Biochemist: The target is a cupin domain from Peptoniphilaceae: MKYSVKDTSAKAHNIYESDNQVVTHLNLKAGESIPSHNSDMSVVVVIYEGEIIFTEENKDYTIKAGDIITLKPNLSHSLKALEDSKLMVIKSDLK

The starting nanobody, numbered sequentially along its chain, is: EVQLVESGGGLVQAGGSLRLSCVASGIDLDNYAMAWYRQPPGNERDWVATIYKDTLKYADSVKGRFTVSRDNAKNTLYLQMNSLEPEDTATYYCWDMWNKIWGQGTLVTVSS

In silico complex, binder last:
């Protein structure tokens, strides 16, 4: 099945959701952030436009198109947009 | 306490140049993402530029004309504005992305 971004003006919306996986699209304006939080699911972040600072447990990573972040469950993380940025967040319950 | 103080604004003719300064206290600029924003009269604040370590980002409207930089020894952020246009008229603010702190602003007026 093909799923597409439906509302590019929303800061966040889910593109796909199942019992064990969620794909969320983020549209961050320059200077916007996602405050520190954690998830009990494994996380993959795929940025396809712009550049952000991804912070994991006090370590900062700058990521742009071509980069991904992988995050084990229950690690705290935050995102800060250095410019207008668009990314996918894939959360998966992996055994 | 973190404080940001902008200066260097003024009246300039179209085609001219101006350099803005933002002096920081209470933080070391080296470790922070800093940004310039501007608020045209009667409008909301618009993003202009971001600097984080070696990463520089610019709004499309200022690319090629504006340059953001910093002097870590003086703990000062700069915005060099060249080829100014009347549409660049605004109050310019520096902003600390981590602490969410704004400066007081400095007014730039570009006359035709």
């Amino acid at each position: 099945m093909k799923y597409s971004v439906k509302d590019t003006s929303a800061k966040a919306h889910n593109i796909y959701e199942s019992d064990n996986q969620v794909v969320t699209h983020l549209n961050l304006k320059a200077g916007e952030s996602i405050p520190s939080h954690n998830s009990d699911m494994s996380v993959v972040v795929v940025i396809y436009e712009g550049e952000i600072i991804f912070t994991e447990e006090n370590k900062d990573y700058t990521i742009k198109a071509g980069d991904i972040i992988t995050l084990k469950p229950n690690l705290s993380h935050s995102l800060k947009a250095l410019e207008d940025s668009k990314l996918m967040v894939i959360k998966s319950d992996l055994k | 306490e973190v404080q940001l103080v902008e200066s260097g604004g003024g009246l300039v003719q179209a085609g001219g140049s101006l350099r803005l300064s933002c002096v920081a206290s209470g933080i070391d600029l080296d470790n922070y993402a800093m940004a310039w924003y501007r608020q045209p009269p009667g409008n909301e604040r618009d993003w202009v530029a971001t600097i984080y370590k070696d990463t520089l980002k610019y709004a499309d409207s200022v690319k090629g004309r504006f340059t953001v930089s910093r002097d870590n020894a003086k703990n000062t952020l700069y915005l060099q504005m060249n080829s100014l246009e009347p549409e660049d008229t605004a109050t310019y603010y520096c902003w600390d992305m981590w602490n969410k702190i704004w400066g007081q602003g400095t007014l730039v007026t570009v006359s035709s």

Structural biologist: All structures and binding changes here are computed predictions, not measurements.

Biochemist: Does Y52R with M97I give better predicted affinity than the starting design?

Structural biologist: No, far poorer. In the starting design, CDR2's Tyr52 rests against target Ile53 and Leu82, and CDR3's Met97 against target Lys80. The mutant has no reliable pose. Arginine's charge may suit that hydrophobic patch badly, but either mutation could be responsible.

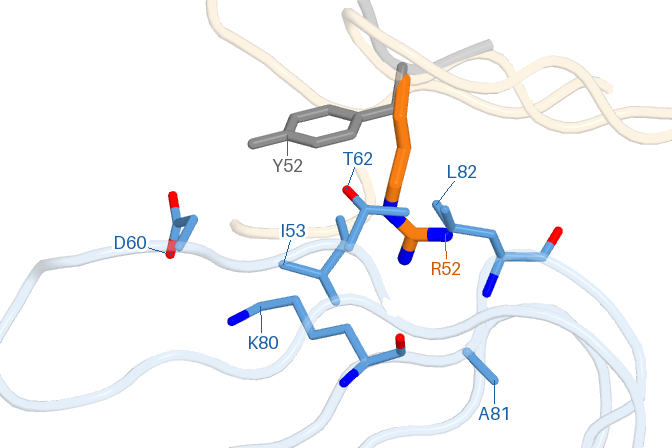
Y52R overlaid on the earlier pose near target Ile53 and Leu82, with old side chains gray, new ones orange and target residues blue. These views use one predicted model apiece and draw its polar contacts as dashes; the text counts only contacts that most of the models share.

Biochemist: How does W95Y with M97F look for binding?

Structural biologist: Poor; predicted binding deteriorates. In CDR3, Trp95 touches target Gly31, but the smaller tyrosine makes no lasting contact. Phe97 trades target Lys80 for Gly31 and Leu82, and binder Lys100 loses its hydrogen bond to target Ser33. The new packing apparently fails to compensate.

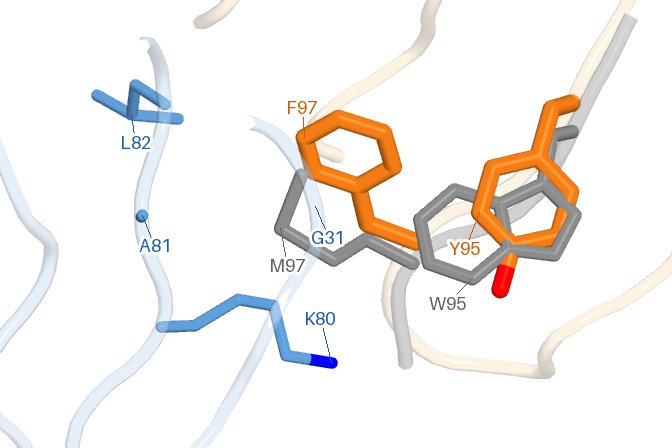
W95Y and M97F near target Gly31, Lys80 and Leu82.

Biochemist: Should L29I with T55I bind worse than the working design?

Structural biologist: No, it should bind better, and it becomes the working design. CDR2's Thr55 only grazes target Glu51, Thr62 and Leu82, whereas Ile55 packs against them, and binder Tyr52 now reaches Thr62 too. Extra hydrophobic contact is the likely reason, though CDR1's position 29, off the interface throughout, could contribute indirectly.

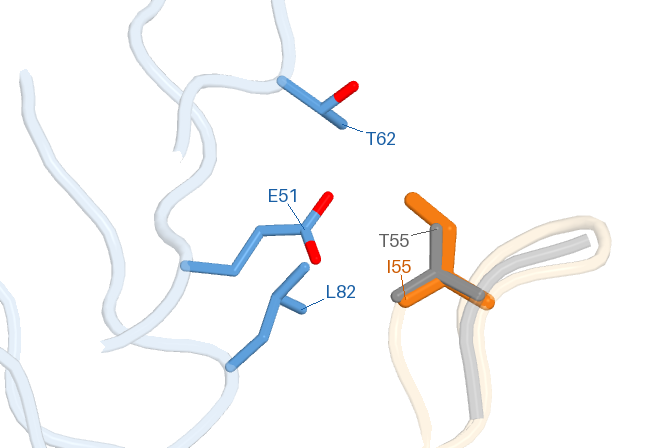
T55I beside target Glu51, Thr62 and Leu82.

Biochemist: True or false: T50L with I55F would cost some binding.

Structural biologist: True, much of the predicted binding is lost, with no dependable pose. CDR2's Thr50 packs against target Leu82 and hydrogen-bonds to its backbone, which leucine's side chain cannot do. Phenylalanine may also be too bulky for Ile55's place.

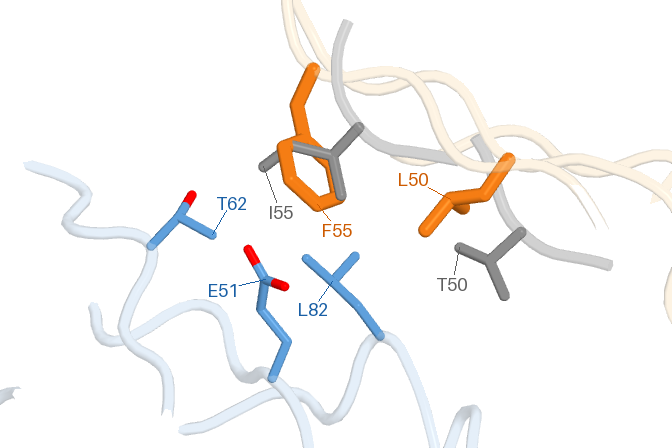
T50L and I55F near target Glu51, Thr62 and Leu82.

Biochemist: Is K53Q with W98F a help, a hindrance or neither?

Structural biologist: A predicted help, so both carry forward. CDR3's Phe98 keeps tryptophan's contacts with target Ile53 and Lys80, and binder Met97 gains target Ala81. The smaller ring may let the loop settle better. Binder position 53, in CDR2, makes no steady contact either way, but losing its charge could also matter.

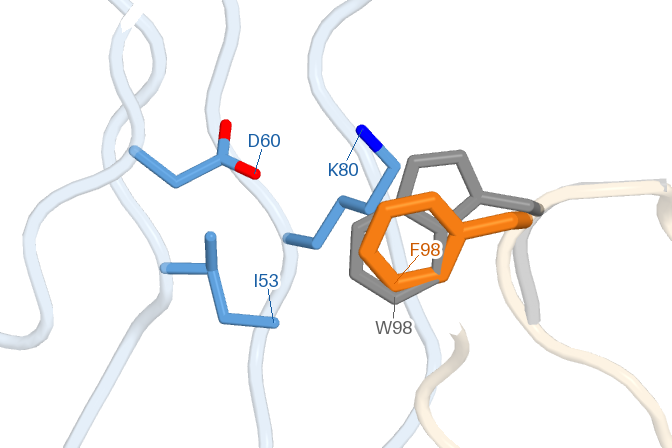
W98F near target Ile53, Asp60 and Lys80.

Biochemist: Does Y32E with N99K improve affinity?

Structural biologist: No, predicted affinity is about equal, so the working design stands. Neither position, in CDR1 and CDR3 respectively, engages the target before or after. Binder Met97 loses target Ala81 at no apparent cost.

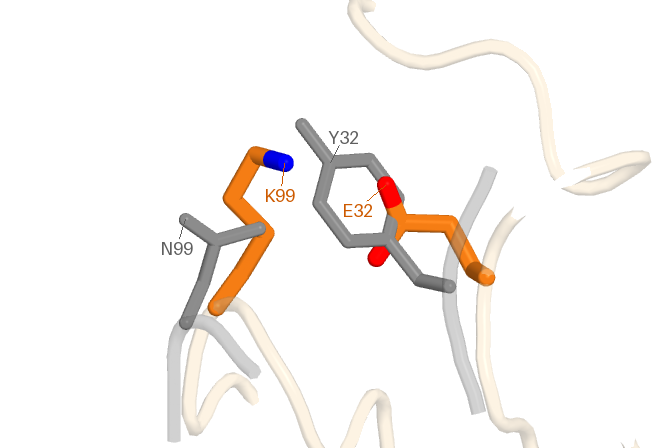
Y32E and N99K, with no target residue close enough to draw.

Biochemist: How does T50V with Y52L look?

Structural biologist: Very poor; predicted binding collapses and the pose is uncertain. Valine has threonine's shape but no hydroxyl to bond with target Leu82's backbone. Leucine replaces the ring lying against target Ile53, Thr62 and Leu82. Hydrophobicity alone seems insufficient at one or both positions.

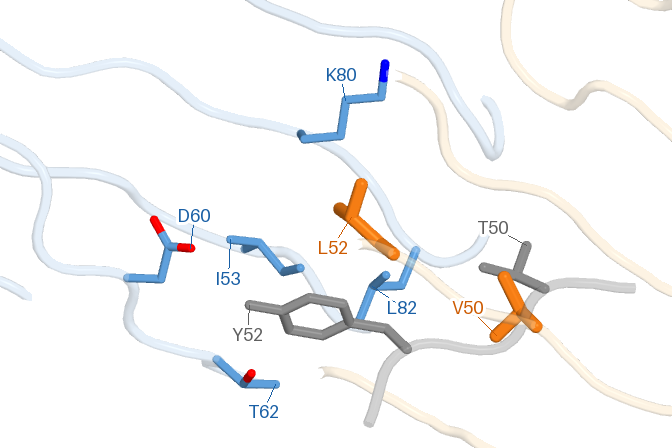
T50V and Y52L near target Ile53, Thr62 and Leu82.

Biochemist: Should A33S with Y52F bind worse?

Structural biologist: Yes, far worse in the prediction, with no convincing pose. CDR1's Ala33 just brushes target Ile53 and Leu82, where polar serine may be unwelcome. Phe52 keeps the ring but drops the hydroxyl, which has no identified hydrogen bond to the target. The contacts don't explain so large a loss.

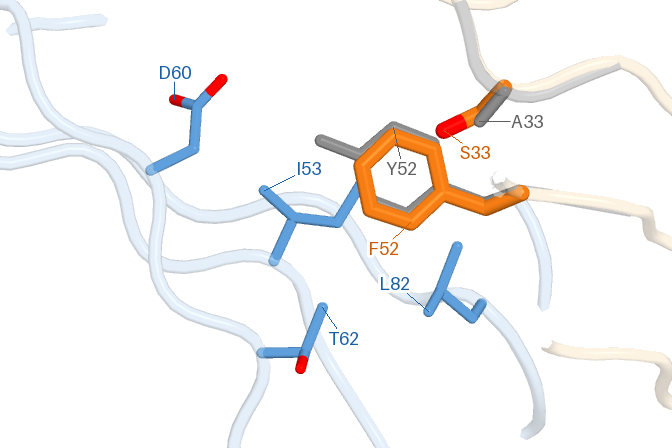
A33S and Y52F overlaid on the earlier pose near target Ile53, Thr62 and Leu82.

Biochemist: True or false: W95T with N99K would cost binding.

Structural biologist: False; predicted binding is retained, though not improved. Thr95 gives up target Gly31, and Lys99 stays clear. Binder Met97 exchanges target Lys80 and Ala81 for Ala30, Phe98 picks up Gly31 and Ala81, and binder Lys57 leaves Leu82. Its CDR3 neighbors seem to cover for the missing tryptophan.

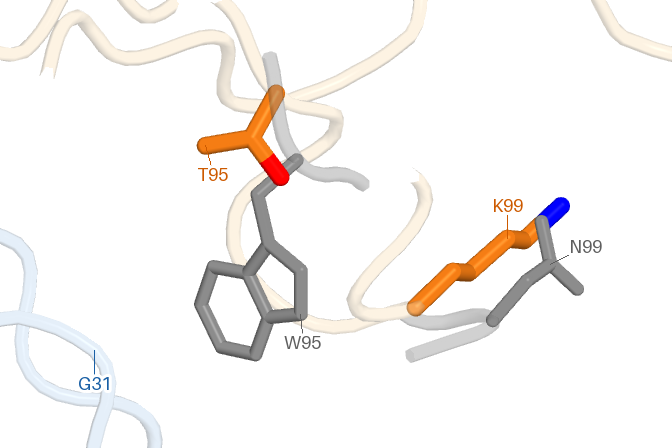
W95T and N99K, with target Gly31.

Biochemist: What is the verdict on W95T with K100E?

Structural biologist: Neither help nor hindrance, as modelled, so the working design stays. The same contacts shift, and Glu100 in CDR3 loses lysine's hydrogen bond to target Ser33. That bond looks dispensable here.

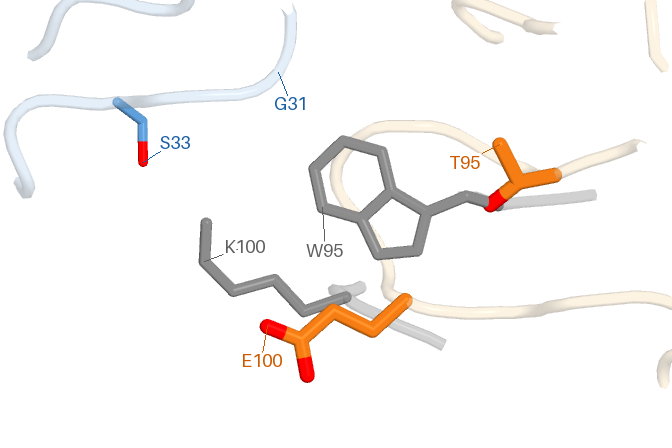
W95T and K100E near target Gly31 and Ser33.

Biochemist: Does A33V with T50I give better affinity?

Structural biologist: No, far poorer predicted affinity, and no trustworthy pose. Isoleucine removes the hydroxyl that bonds to target Leu82's backbone, while valine adds bulk beside target Ile53 and Leu82. A lost bond, crowding or both could explain it.

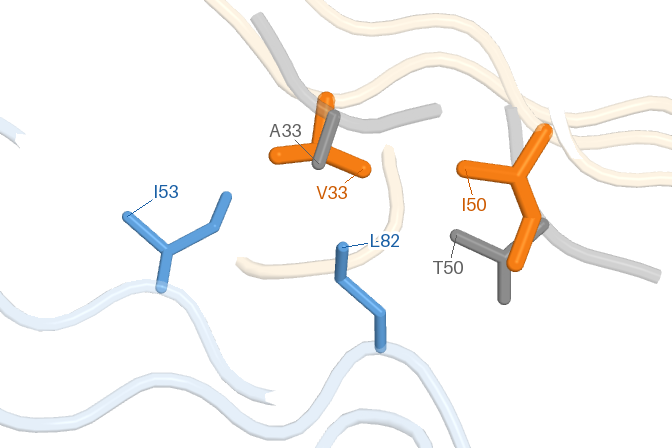
A33V and T50I beside target Ile53 and Leu82.

Biochemist: How does Y32E with W95T look?

Structural biologist: Promising: predicted binding improves, making this the working design. Neither new side chain holds a target contact. Binder Phe98 now lies against target Gly31, Lys80, Ala81 and Leu82, and Met97 against Ala30 and Gly31. The earlier W95T mutants show similar shifts without benefit, so contacts alone don't explain the gain.

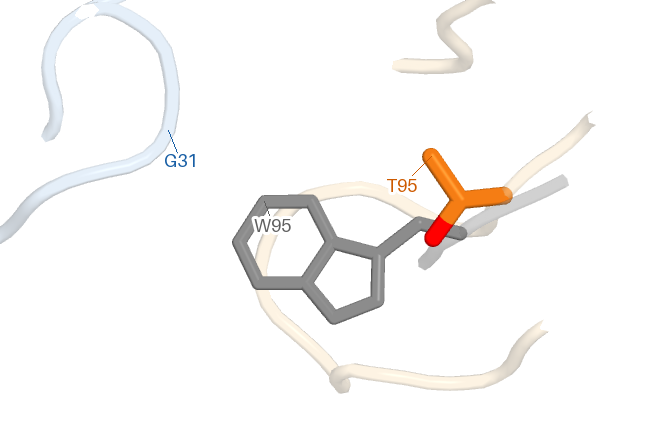
W95T beside target Gly31.

Biochemist: Should I55R with K57V bind worse?

Structural biologist: Yes, it is predicted to bind far worse, without a settled pose. CDR2's Lys57 forms salt bridges with target Glu51 and Glu83, which valine cannot. Arg55 offers a positive charge nearby, but replaces isoleucine's compact packing and apparently is no substitute.

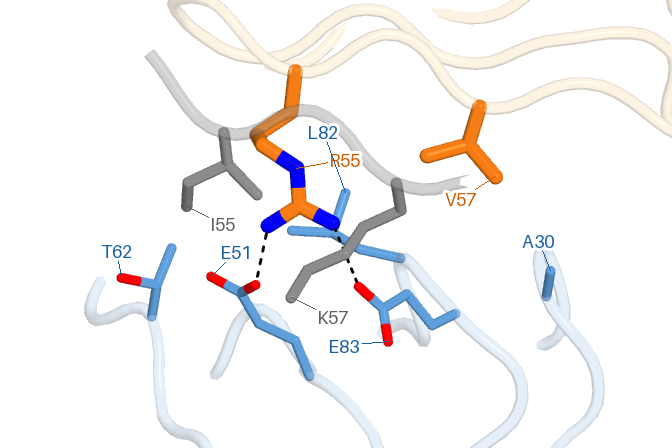
I55R and K57V near target Glu51, Thr62, Leu82 and Glu83.

Biochemist: True or false: T50H with K57E would cost binding.

Structural biologist: True, the predicted loss is large and the pose unresolved. Glu57 would face target Glu51 and Glu83, probably turning attraction into repulsion. Histidine can hydrogen-bond, but may be too large to take Thr50's place against target Leu82.

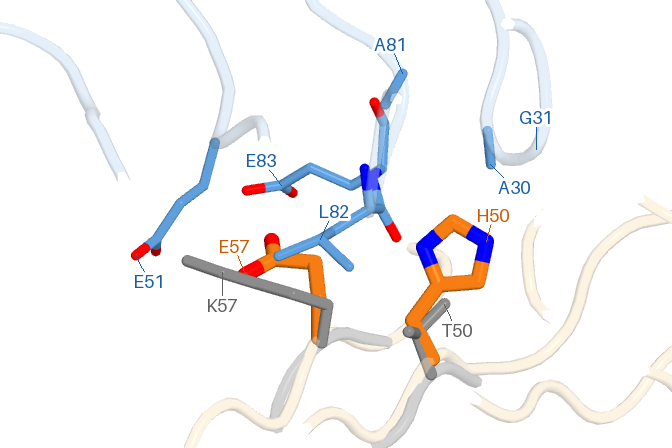
T50H and K57E overlaid on the earlier pose near target Glu51, Leu82 and Glu83.

Biochemist: Is Y52N with F98L a help, a hindrance or neither?

Structural biologist: A major predicted hindrance, leaving no credible pose. Two aromatic rings that flank target Leu82 go at once. Small, polar asparagine and branched leucine probably cannot cover the same surface.

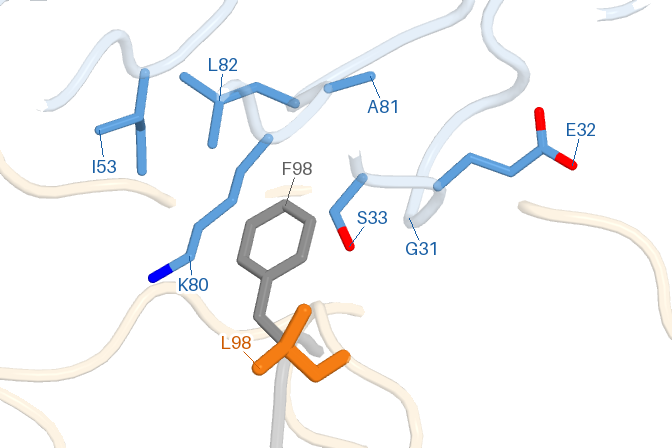
F98L overlaid on the earlier pose near target Gly31, Lys80, Ala81 and Leu82.

Biochemist: Does M97R with F98P give better affinity?

Structural biologist: No, far poorer by prediction, with no clear placement. Arginine brings charge where methionine lies against target Ala30 and Gly31. Proline removes Phe98's aromatic face and may distort CDR3.

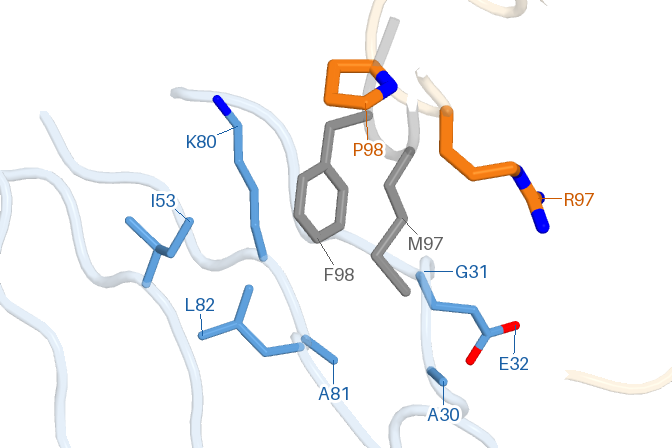
M97R and F98P overlaid on the earlier pose near target Ala30, Gly31 and Lys80.

Biochemist: How does I55P with F98I look?

Structural biologist: Very poor; predicted binding falls sharply and no firm pose emerges. Proline may bend CDR2 and forfeit the packing on target Glu51, Thr62 and Leu82. Isoleucine, like leucine, lacks Phe98's flat ring, though either mutation could be the cause.

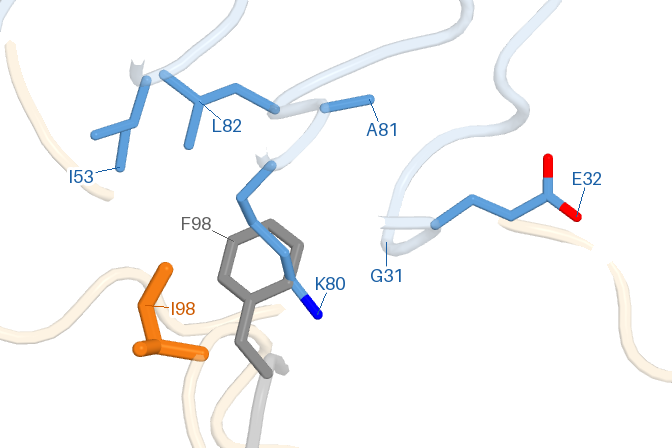
F98I near target Gly31, Lys80, Ala81 and Leu82.

Biochemist: Which design is best overall?

Structural biologist: The one carrying L29I, Y32E, K53Q, T55I, W95T and W98F. It has a confident modelled interface and is predicted to bind far better than the start.

Its sequence is: EVQLVESGGGLVQAGGSLRLSCVASGIDIDNEAMAWYRQPPGNERDWVATIYQDILKYADSVKGRFTVSRDNAKNTLYLQMNSLEPEDTATYYCTDMFNKIWGQGTLVTVSS

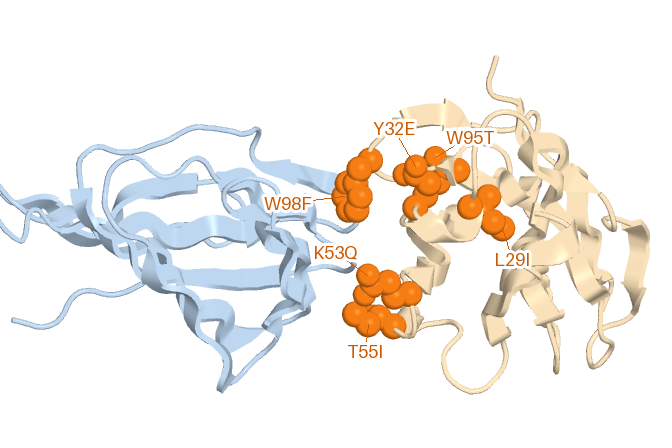
The final complex, target pale blue and binder pale orange, with side chains changed from the start as orange spheres.

Biochemist: What does this target want from a binder?

Structural biologist: The predictions favor close packing around target Leu82, with polar anchors alongside. On the binder, that means Thr50's small hydroxyl-bearing side chain, Tyr52's ring, hydrophobic Ile55, and positive Lys57 between target Glu51 and Glu83. CDR3 does best with flexible Met97 and aromatic Phe98. Framework Tyr37 bonds to target Ala30's backbone and Trp47 packs against Ala30 and Glu83, though neither is varied. Binder positions 32, 95, 99 and 100 appear tolerant.

The predictions disfavor replacing Thr50 or Tyr52, changing Ala33, removing Lys57's charge, putting arginine, phenylalanine or proline at 55, and losing the aromatic ring at 98. Every mutant carries two mutations, so each single-position preference remains an inference.